# Shaping a minibinder for a Flavobacteriales PDZ domain

The target is a PDZ domain-containing protein from Flavobacteriales, and the sequence used here may be just one domain of it.

Target sequence: MNNELPQFKVTLGIMPNYADTKDGMLIDGVSENRPAALAGIRAGDVLTRIGSCEVTEIYSYMNCLSKVNPGDELPITVLRDGEELTVNVKF

Starting binder, 65 residues in three helices: DEFLFLPLMLEYLNFLRNNPKKYKKKERSIDALKEDFRRRFPNSPVAREILKWFEEELRKIEEAQ

Co-folded model of the target and the binder:
Amino acid sequence: MNNELPQFKVTLGIMPNYADTKDGMLIDGVSENRPAALAGIRAGDVLTRIGSCEVTEIYSYMNCLSKVNPGDELPITVLRDGEELTVNVKF
Amino acid sequence: DEFLFLPLMLEYLNFLRNNPKKYKKKERSIDALKEDFRRRFPNSPVAREILKWFEEELRKIEEAQ
């Protein structure tokens, strides 16, 4: 059971691309009715910031997400078609 | 530490549970994650248990297809 592990269970509801990405983390998919989808994040977006934490690739994404607490409401920045979009995400 | 990967593993599991037919399309990415985790924690009992849990959850998703 997931709740056997004494860790944060804070997730965006995305499928991160594990391929080698630079200058952000590509989002391969978004699950309906999860924090990312509700905020308007879409597959194809490149994640670059969670709150004050910069995302440059998948390990920085892991680190950034580990700092988020359940119930936090944070601005998240993505690149979409070369344009920066900042949306407010409630975890 | 081994728990750094847990949010990423949960993201994968949650997505695949909601999109089980995409398991095959994402198999390469799933394998890359597992290999990276093994490489970073090659002789960790904690990592072994986390990986066993992750693989069991993946099998459940695959079975549901």

The site on the target includes a loop at Thr11 to Gly13, the strand from Ile14 to Pro16, and nearby Tyr18. It extends to the segment from Asp28 to Arg34 and to a helical surface bearing Ile58, Tyr59, Tyr61 and Met62. The binder meets it with its first two helices.

All structures and outcomes here are computed predictions, untested by experiment. Each step makes one or more substitutions in the reference, meaning the best binder so far.

## The first helix and the edge of the site

Is there any predicted binding penalty from F5Y? None, and no bonus either. In the binder's first helix, Phe5 rests against target Tyr59 and Met62. Tyrosine keeps only the Met62 contact, and binder Arg40 loses its hydrogen bond to target Tyr59. These losses appear tolerable, but the starting design remains the reference.

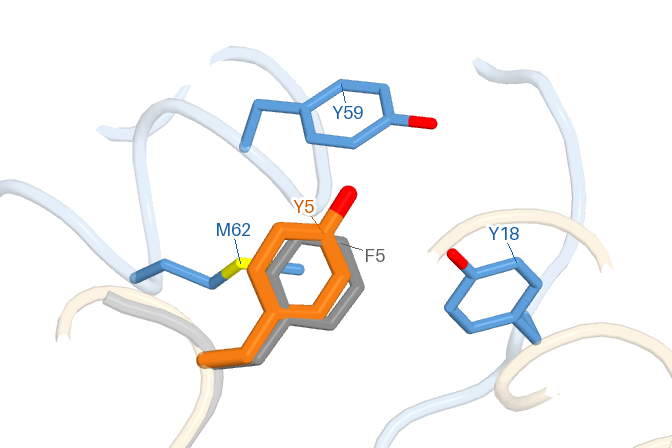
F5Y near target Tyr18, Tyr59 and Met62, with the old side chain in gray, the new one in orange and target residues in blue. Each close-up shows one of several predicted models, with close polar atoms joined by dashes; the discussion ignores those that don't recur across predictions.

Does N14E leave the target bound more firmly than the reference does? Yes, more firmly, by prediction. Binder Asn14, in the first helix, only grazes target Thr11, Ser31 and Arg34. Glutamate forms a hydrogen bond to Thr11 and a salt bridge with Arg34, so its extra reach and negative charge probably suit this spot. Binder Glu11, Phe15 and Asn18 also gain contacts, and N14E is carried forward.

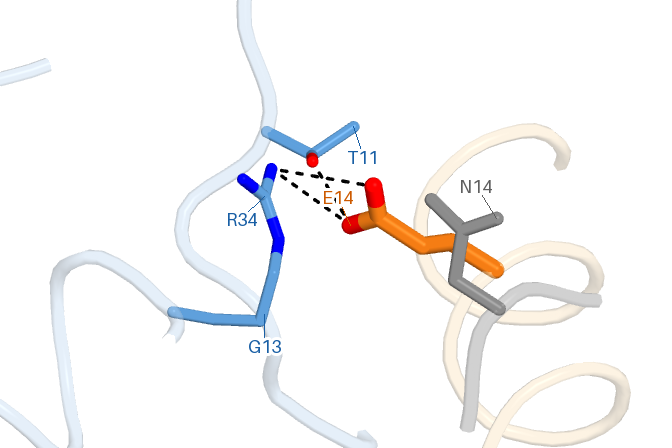
N14E beside target Thr11, Gly13 and Arg34.

Should F5Y/N18A/I50M be avoided? Not necessarily; it is predicted to be neutral. Binder Tyr5 again gives up target Tyr59, and the short Ala18 hardly reaches target Ser31, which asparagine lay against. Position 50, in the third helix, has no lasting target contact before or after. The reference is unchanged.

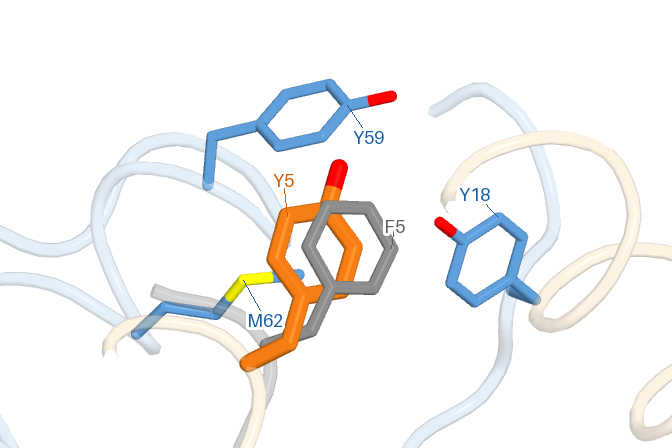
F5Y with target Tyr18, Tyr59 and Met62.

Does E49A cost any binding? It brings neither a computed cost nor a gain. Binder Glu49, in the third helix, merely brushes target Met1, and alanine does the same, so little seems to be at stake. The substitution is not kept.

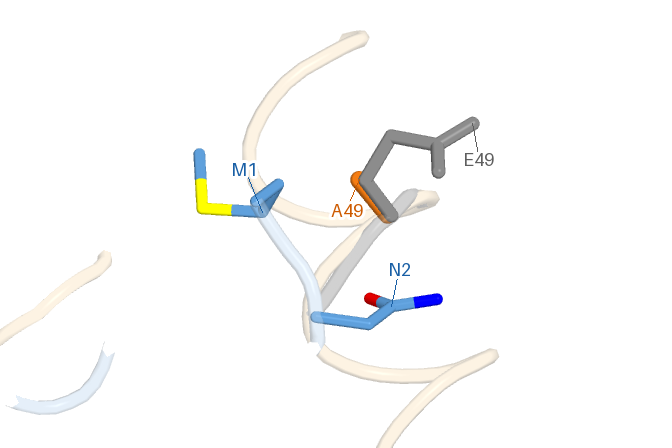
E49A near target Met1 and Asn2.

## Around the target's strands

Is the target held more firmly with F15Y/S29N/A32L than with the reference? Yes, the modelled hold is firmer. In the binder's second helix, Ser29 scarcely meets the target, whereas Asn29 hydrogen-bonds to target Asp28 and the backbone of target Tyr18. Binder Leu32 sits against that tyrosine, as alanine did. In the first helix, Tyr15 keeps phenylalanine's contacts with target Met15, Gly29 and Val30 but loses Ile14, and binder Pro7 and Glu11 also shed some contact.

The longer reach of the Asn29 amide is a plausible source of the gain, though no substitution is tested alone. All three enter the reference.

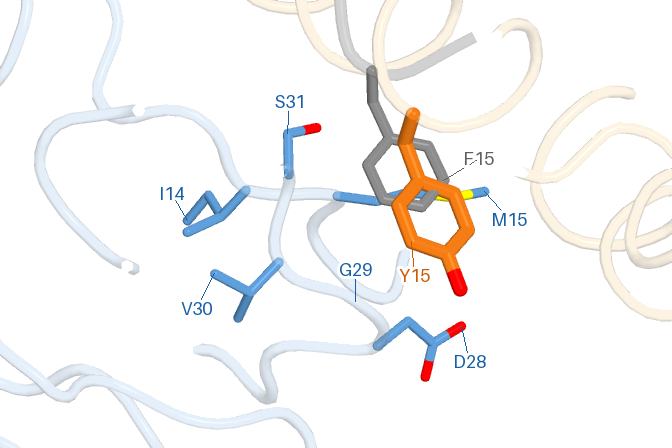
F15Y among target Ile14, Met15 and Asp28 to Ser31.

Should K26Q be avoided? No, it boosts predicted binding. Binder Lys26, in the second helix, lies against target Met15 and forms a salt bridge with target Asp28. Glutamine keeps the former and gives up the latter. Meanwhile, binder Glu11 regains a hydrogen bond to the backbone of target Ile14 and contacts target Leu12 and Leu65. Better seating of the first helix may outweigh the lost charge pair, although the local contacts alone do not explain the gain. Gln26 is kept.

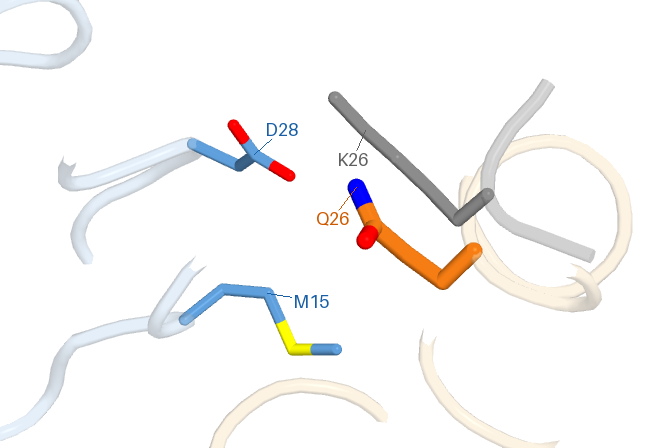
K26Q beside target Met15 and Asp28.

## The target's N-terminal loop and central groove

Any binding penalty from F3R? None is predicted, and no bonus either. Early in the first helix, binder Phe3 leans on target Pro6, while arginine only skims target Phe8. Binder Glu14 also shifts its packing from target Arg34 to Thr11. The aromatic contact seems dispensable, and the reference stands.

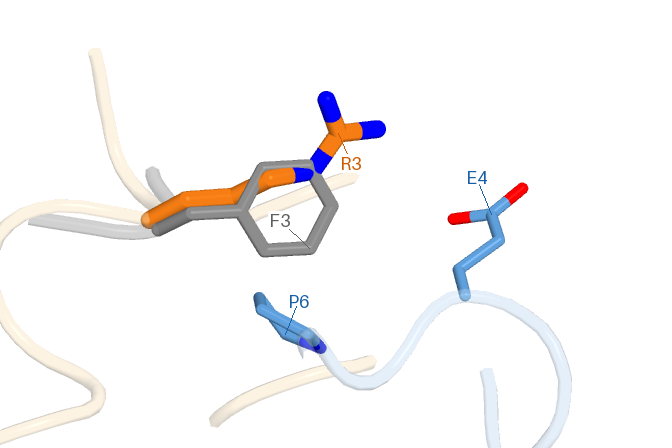
F3R near target Glu4 and Pro6.

Would E11L hold the target more firmly than the reference does? No, about as firmly in the prediction. Binder Glu11, midway along the first helix, hydrogen-bonds to target Tyr61 and the backbone of target Leu12, Gly13 and Ile14, much as a peptide's terminal carboxylate engages a PDZ loop. Leucine loses those bonds and settles against target Phe8 and Met62. Hydrophobic contact, with no charge to bury, may compensate. Glu11 stays.

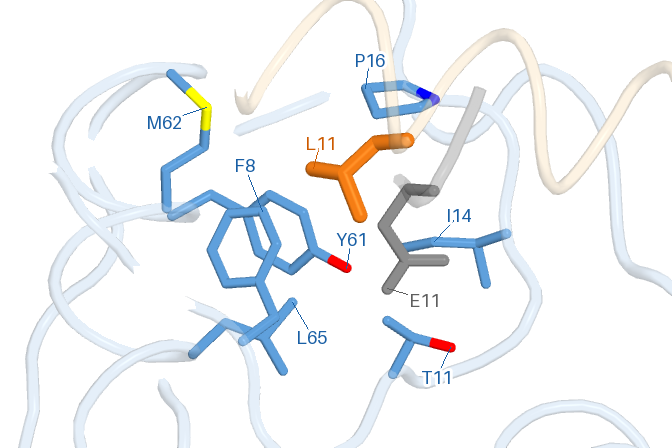
E11L among target Phe8, Thr11, Ile14, Tyr61 and Met62.

Is E11F a substitution to avoid? Yes, predicted binding drops sharply. Phenylalanine contacts target Phe8, Thr11, Tyr61, Met62 and Leu65 but makes none of glutamate's hydrogen bonds. Leucine loses those same bonds, and the same contacts at binder Phe5, Leu8 and Leu10, without harm. The likelier trouble is therefore the fit of a large, rigid ring. The reference keeps Glu11.

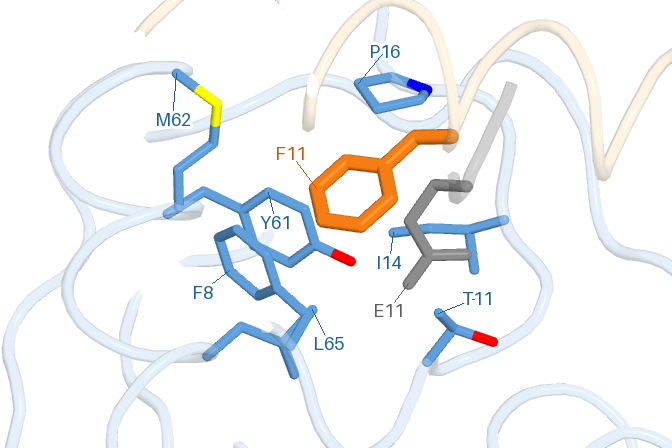
E11F among target Phe8, Thr11, Tyr61, Met62 and Leu65.

Does L8V/N18Q carry a binding penalty? No, it brings a predicted bonus. Both positions lie in the first helix. Binder Leu8 touches target Pro16, Tyr18, Ile58 and Met62, while the smaller valine sits wholly against the target's helix, at Ile58, Tyr61 and Met62. Binder Gln18 keeps asparagine's contact with target Ser31 and reaches on to Glu32, hydrogen-bonding to its backbone.

Elsewhere, binder Glu14 gains contact with target Ser31 and binder Asp36 with target Tyr59, though Glu11 loses its bond to target Ile14. Either the compact valine or the longer amide could account for the improvement, and both are carried forward.

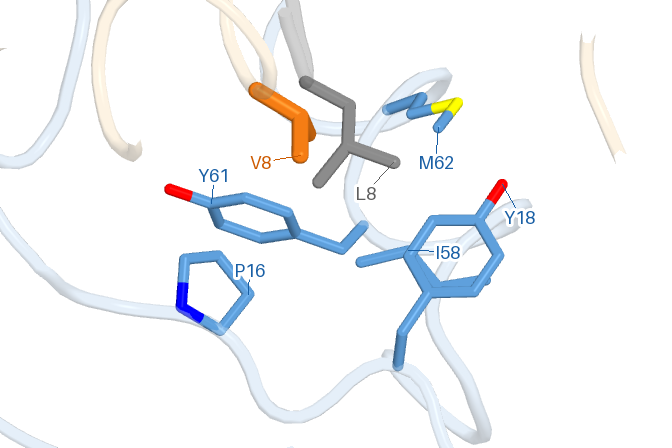
L8V among target Pro16, Tyr18, Ile58, Tyr61 and Met62.

## The target's tyrosines and neighboring surfaces

Does Y15L/D36L/R40Q give a firmer hold than the reference? No, the predicted hold is far weaker. Binder Leu15 meets target Met15, Gly29 and Val30, as tyrosine does. In the second helix, however, Leu36 cannot make aspartate's hydrogen bonds to target Tyr18 and Tyr59, and Gln40 nearly loses arginine's contact with Tyr59. Binder Asn29 also loses its bond to the Tyr18 backbone. Disruption of this polar network is the likely cause, though the blame cannot be assigned to one substitution. None is kept.

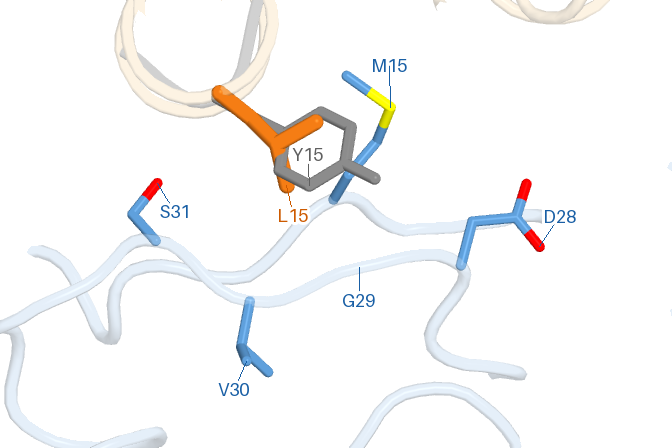
Y15L beside target Met15, Gly29 and Val30.

Should V8I be avoided? Not necessarily; modelled binding is about the same. Isoleucine preserves valine's contacts with target Ile58, Tyr61 and Met62 and adds target Tyr18. The groove apparently has room for the extra carbon without rewarding it, so Val8 remains.

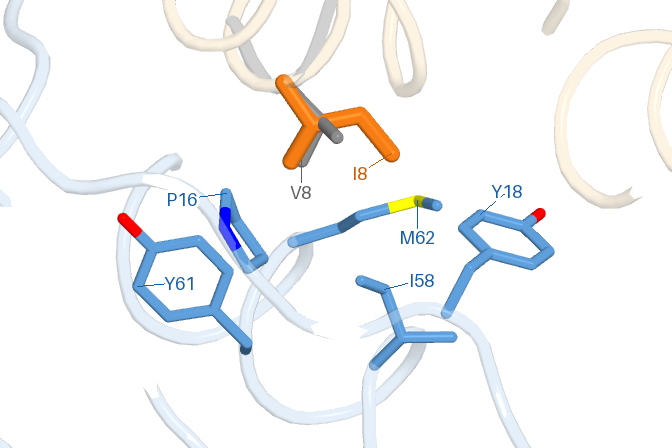
V8I among target Tyr18, Ile58, Tyr61 and Met62.

## The rim and groove revisited

Is there a binding cost to D1N? None is expected, nor any benefit. At the binder's tip, Asp1 makes only glancing contact with target Gln7, and asparagine has no steady partner. This charge seems to matter little, and the reference is unchanged.

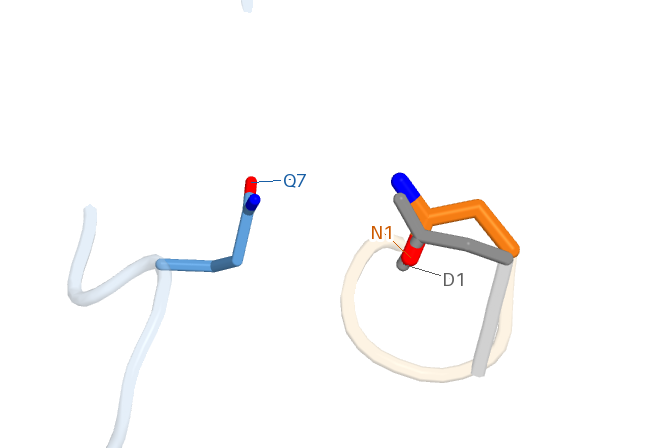
D1N near target Gln7.

Might V8A/E11I bind the target more firmly than the reference? No, less firmly, as computed. Binder Ala8 retains target Met62 but no longer reaches Ile58 or Tyr61. Binder Ile11 trades glutamate's hydrogen bonds for contacts with target Phe8, Pro16, Tyr61 and Met62. Binder Tyr12 gains contacts, while Leu4, Phe5 and Leu10 lose some. Since leucine is tolerated at position 11, the loss may reflect an underfilled groove at position 8, isoleucine's branching near the backbone, or both. The pair is discarded.

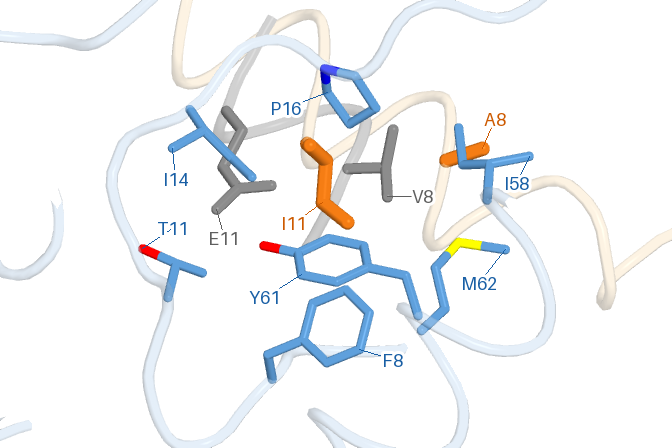
V8A/E11I among target Phe8, Pro16, Ile58, Tyr61 and Met62.

Should a designer avoid E11D/L33I? Yes, predicted binding falls steeply. Binder Asp11 hydrogen-bonds to target Thr11 and the backbone from Leu12 to Ile14, but loses target Tyr61. Binder Val8 parts from target Ile58, and binder Glu14 loses packing against target Ser31 and Arg34. The shorter acid may pull the first helix out of place to reach the loop. In the second helix, Ile33 touches target Tyr18 as leucine does, but could still share the blame. Neither is kept.

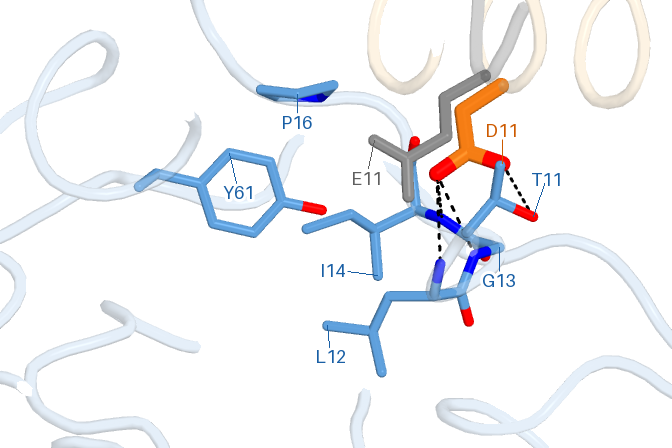
E11D beside target Thr11 to Ile14, Pro16 and Tyr61.

Any binding penalty from E49W? The prediction shows none, and no bonus. Binder Glu49 only skirts target Met1, and tryptophan finds no stable contact despite its size. The reference stands.

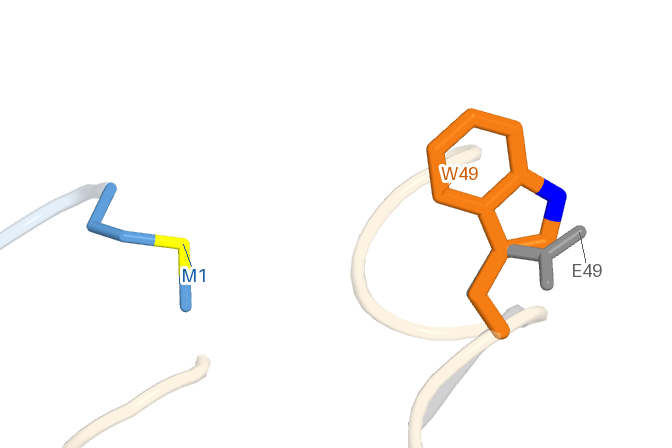
E49W near target Met1.

## The whole interface

The best design comes from the L8V/N18Q step and carries L8V/N14E/F15Y/N18Q/K26Q/S29N/A32L. It is predicted to bind far better than the starting binder, and its interface is modelled with confidence.

Final sequence: DEFLFLPVMLEYLEYLRQNPKKYKKQERNIDLLKEDFRRRFPNSPVAREILKWFEEELRKIEEAQ

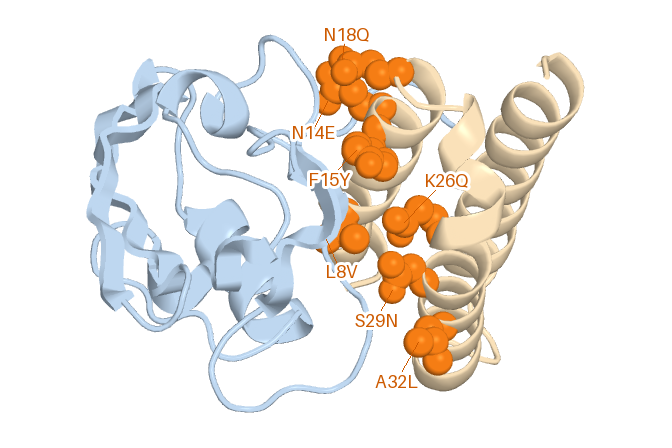
The final complex, with the target in pale blue, the binder in pale orange and side chains that differ from the start as orange spheres.

The predictions favor a first helix that combines compact hydrophobic packing with polar side chains of sufficient reach. Binder position 8 suits valine or isoleucine against target Ile58, Tyr61 and Met62. Position 11 suits glutamate, which links the target's loop backbone to Tyr61, although leucine does about as well through different contacts. Glutamate at 14 pairs with target Arg34, and glutamine at 18 reaches the backbone of target Glu32. Binder Tyr12, never varied, joins Tyr15 in covering target Met15.

On the second helix, the favored designs have glutamine rather than lysine at 26. They surround target Tyr18 with Asn29, Leu32, Leu33 and Asp36, while Asp36 and Arg40 engage target Tyr59. Apart from Gln26, support for these choices comes from combined substitutions.

The predictions argue against phenylalanine at 11 and against the combinations V8A/E11I, E11D/L33I and Y15L/D36L/R40Q, which loosen packing in the groove or remove hydrogen bonds to the target's tyrosines. The substitutions tried at binder positions 1, 3, 5, 49 and 50 make little predicted difference.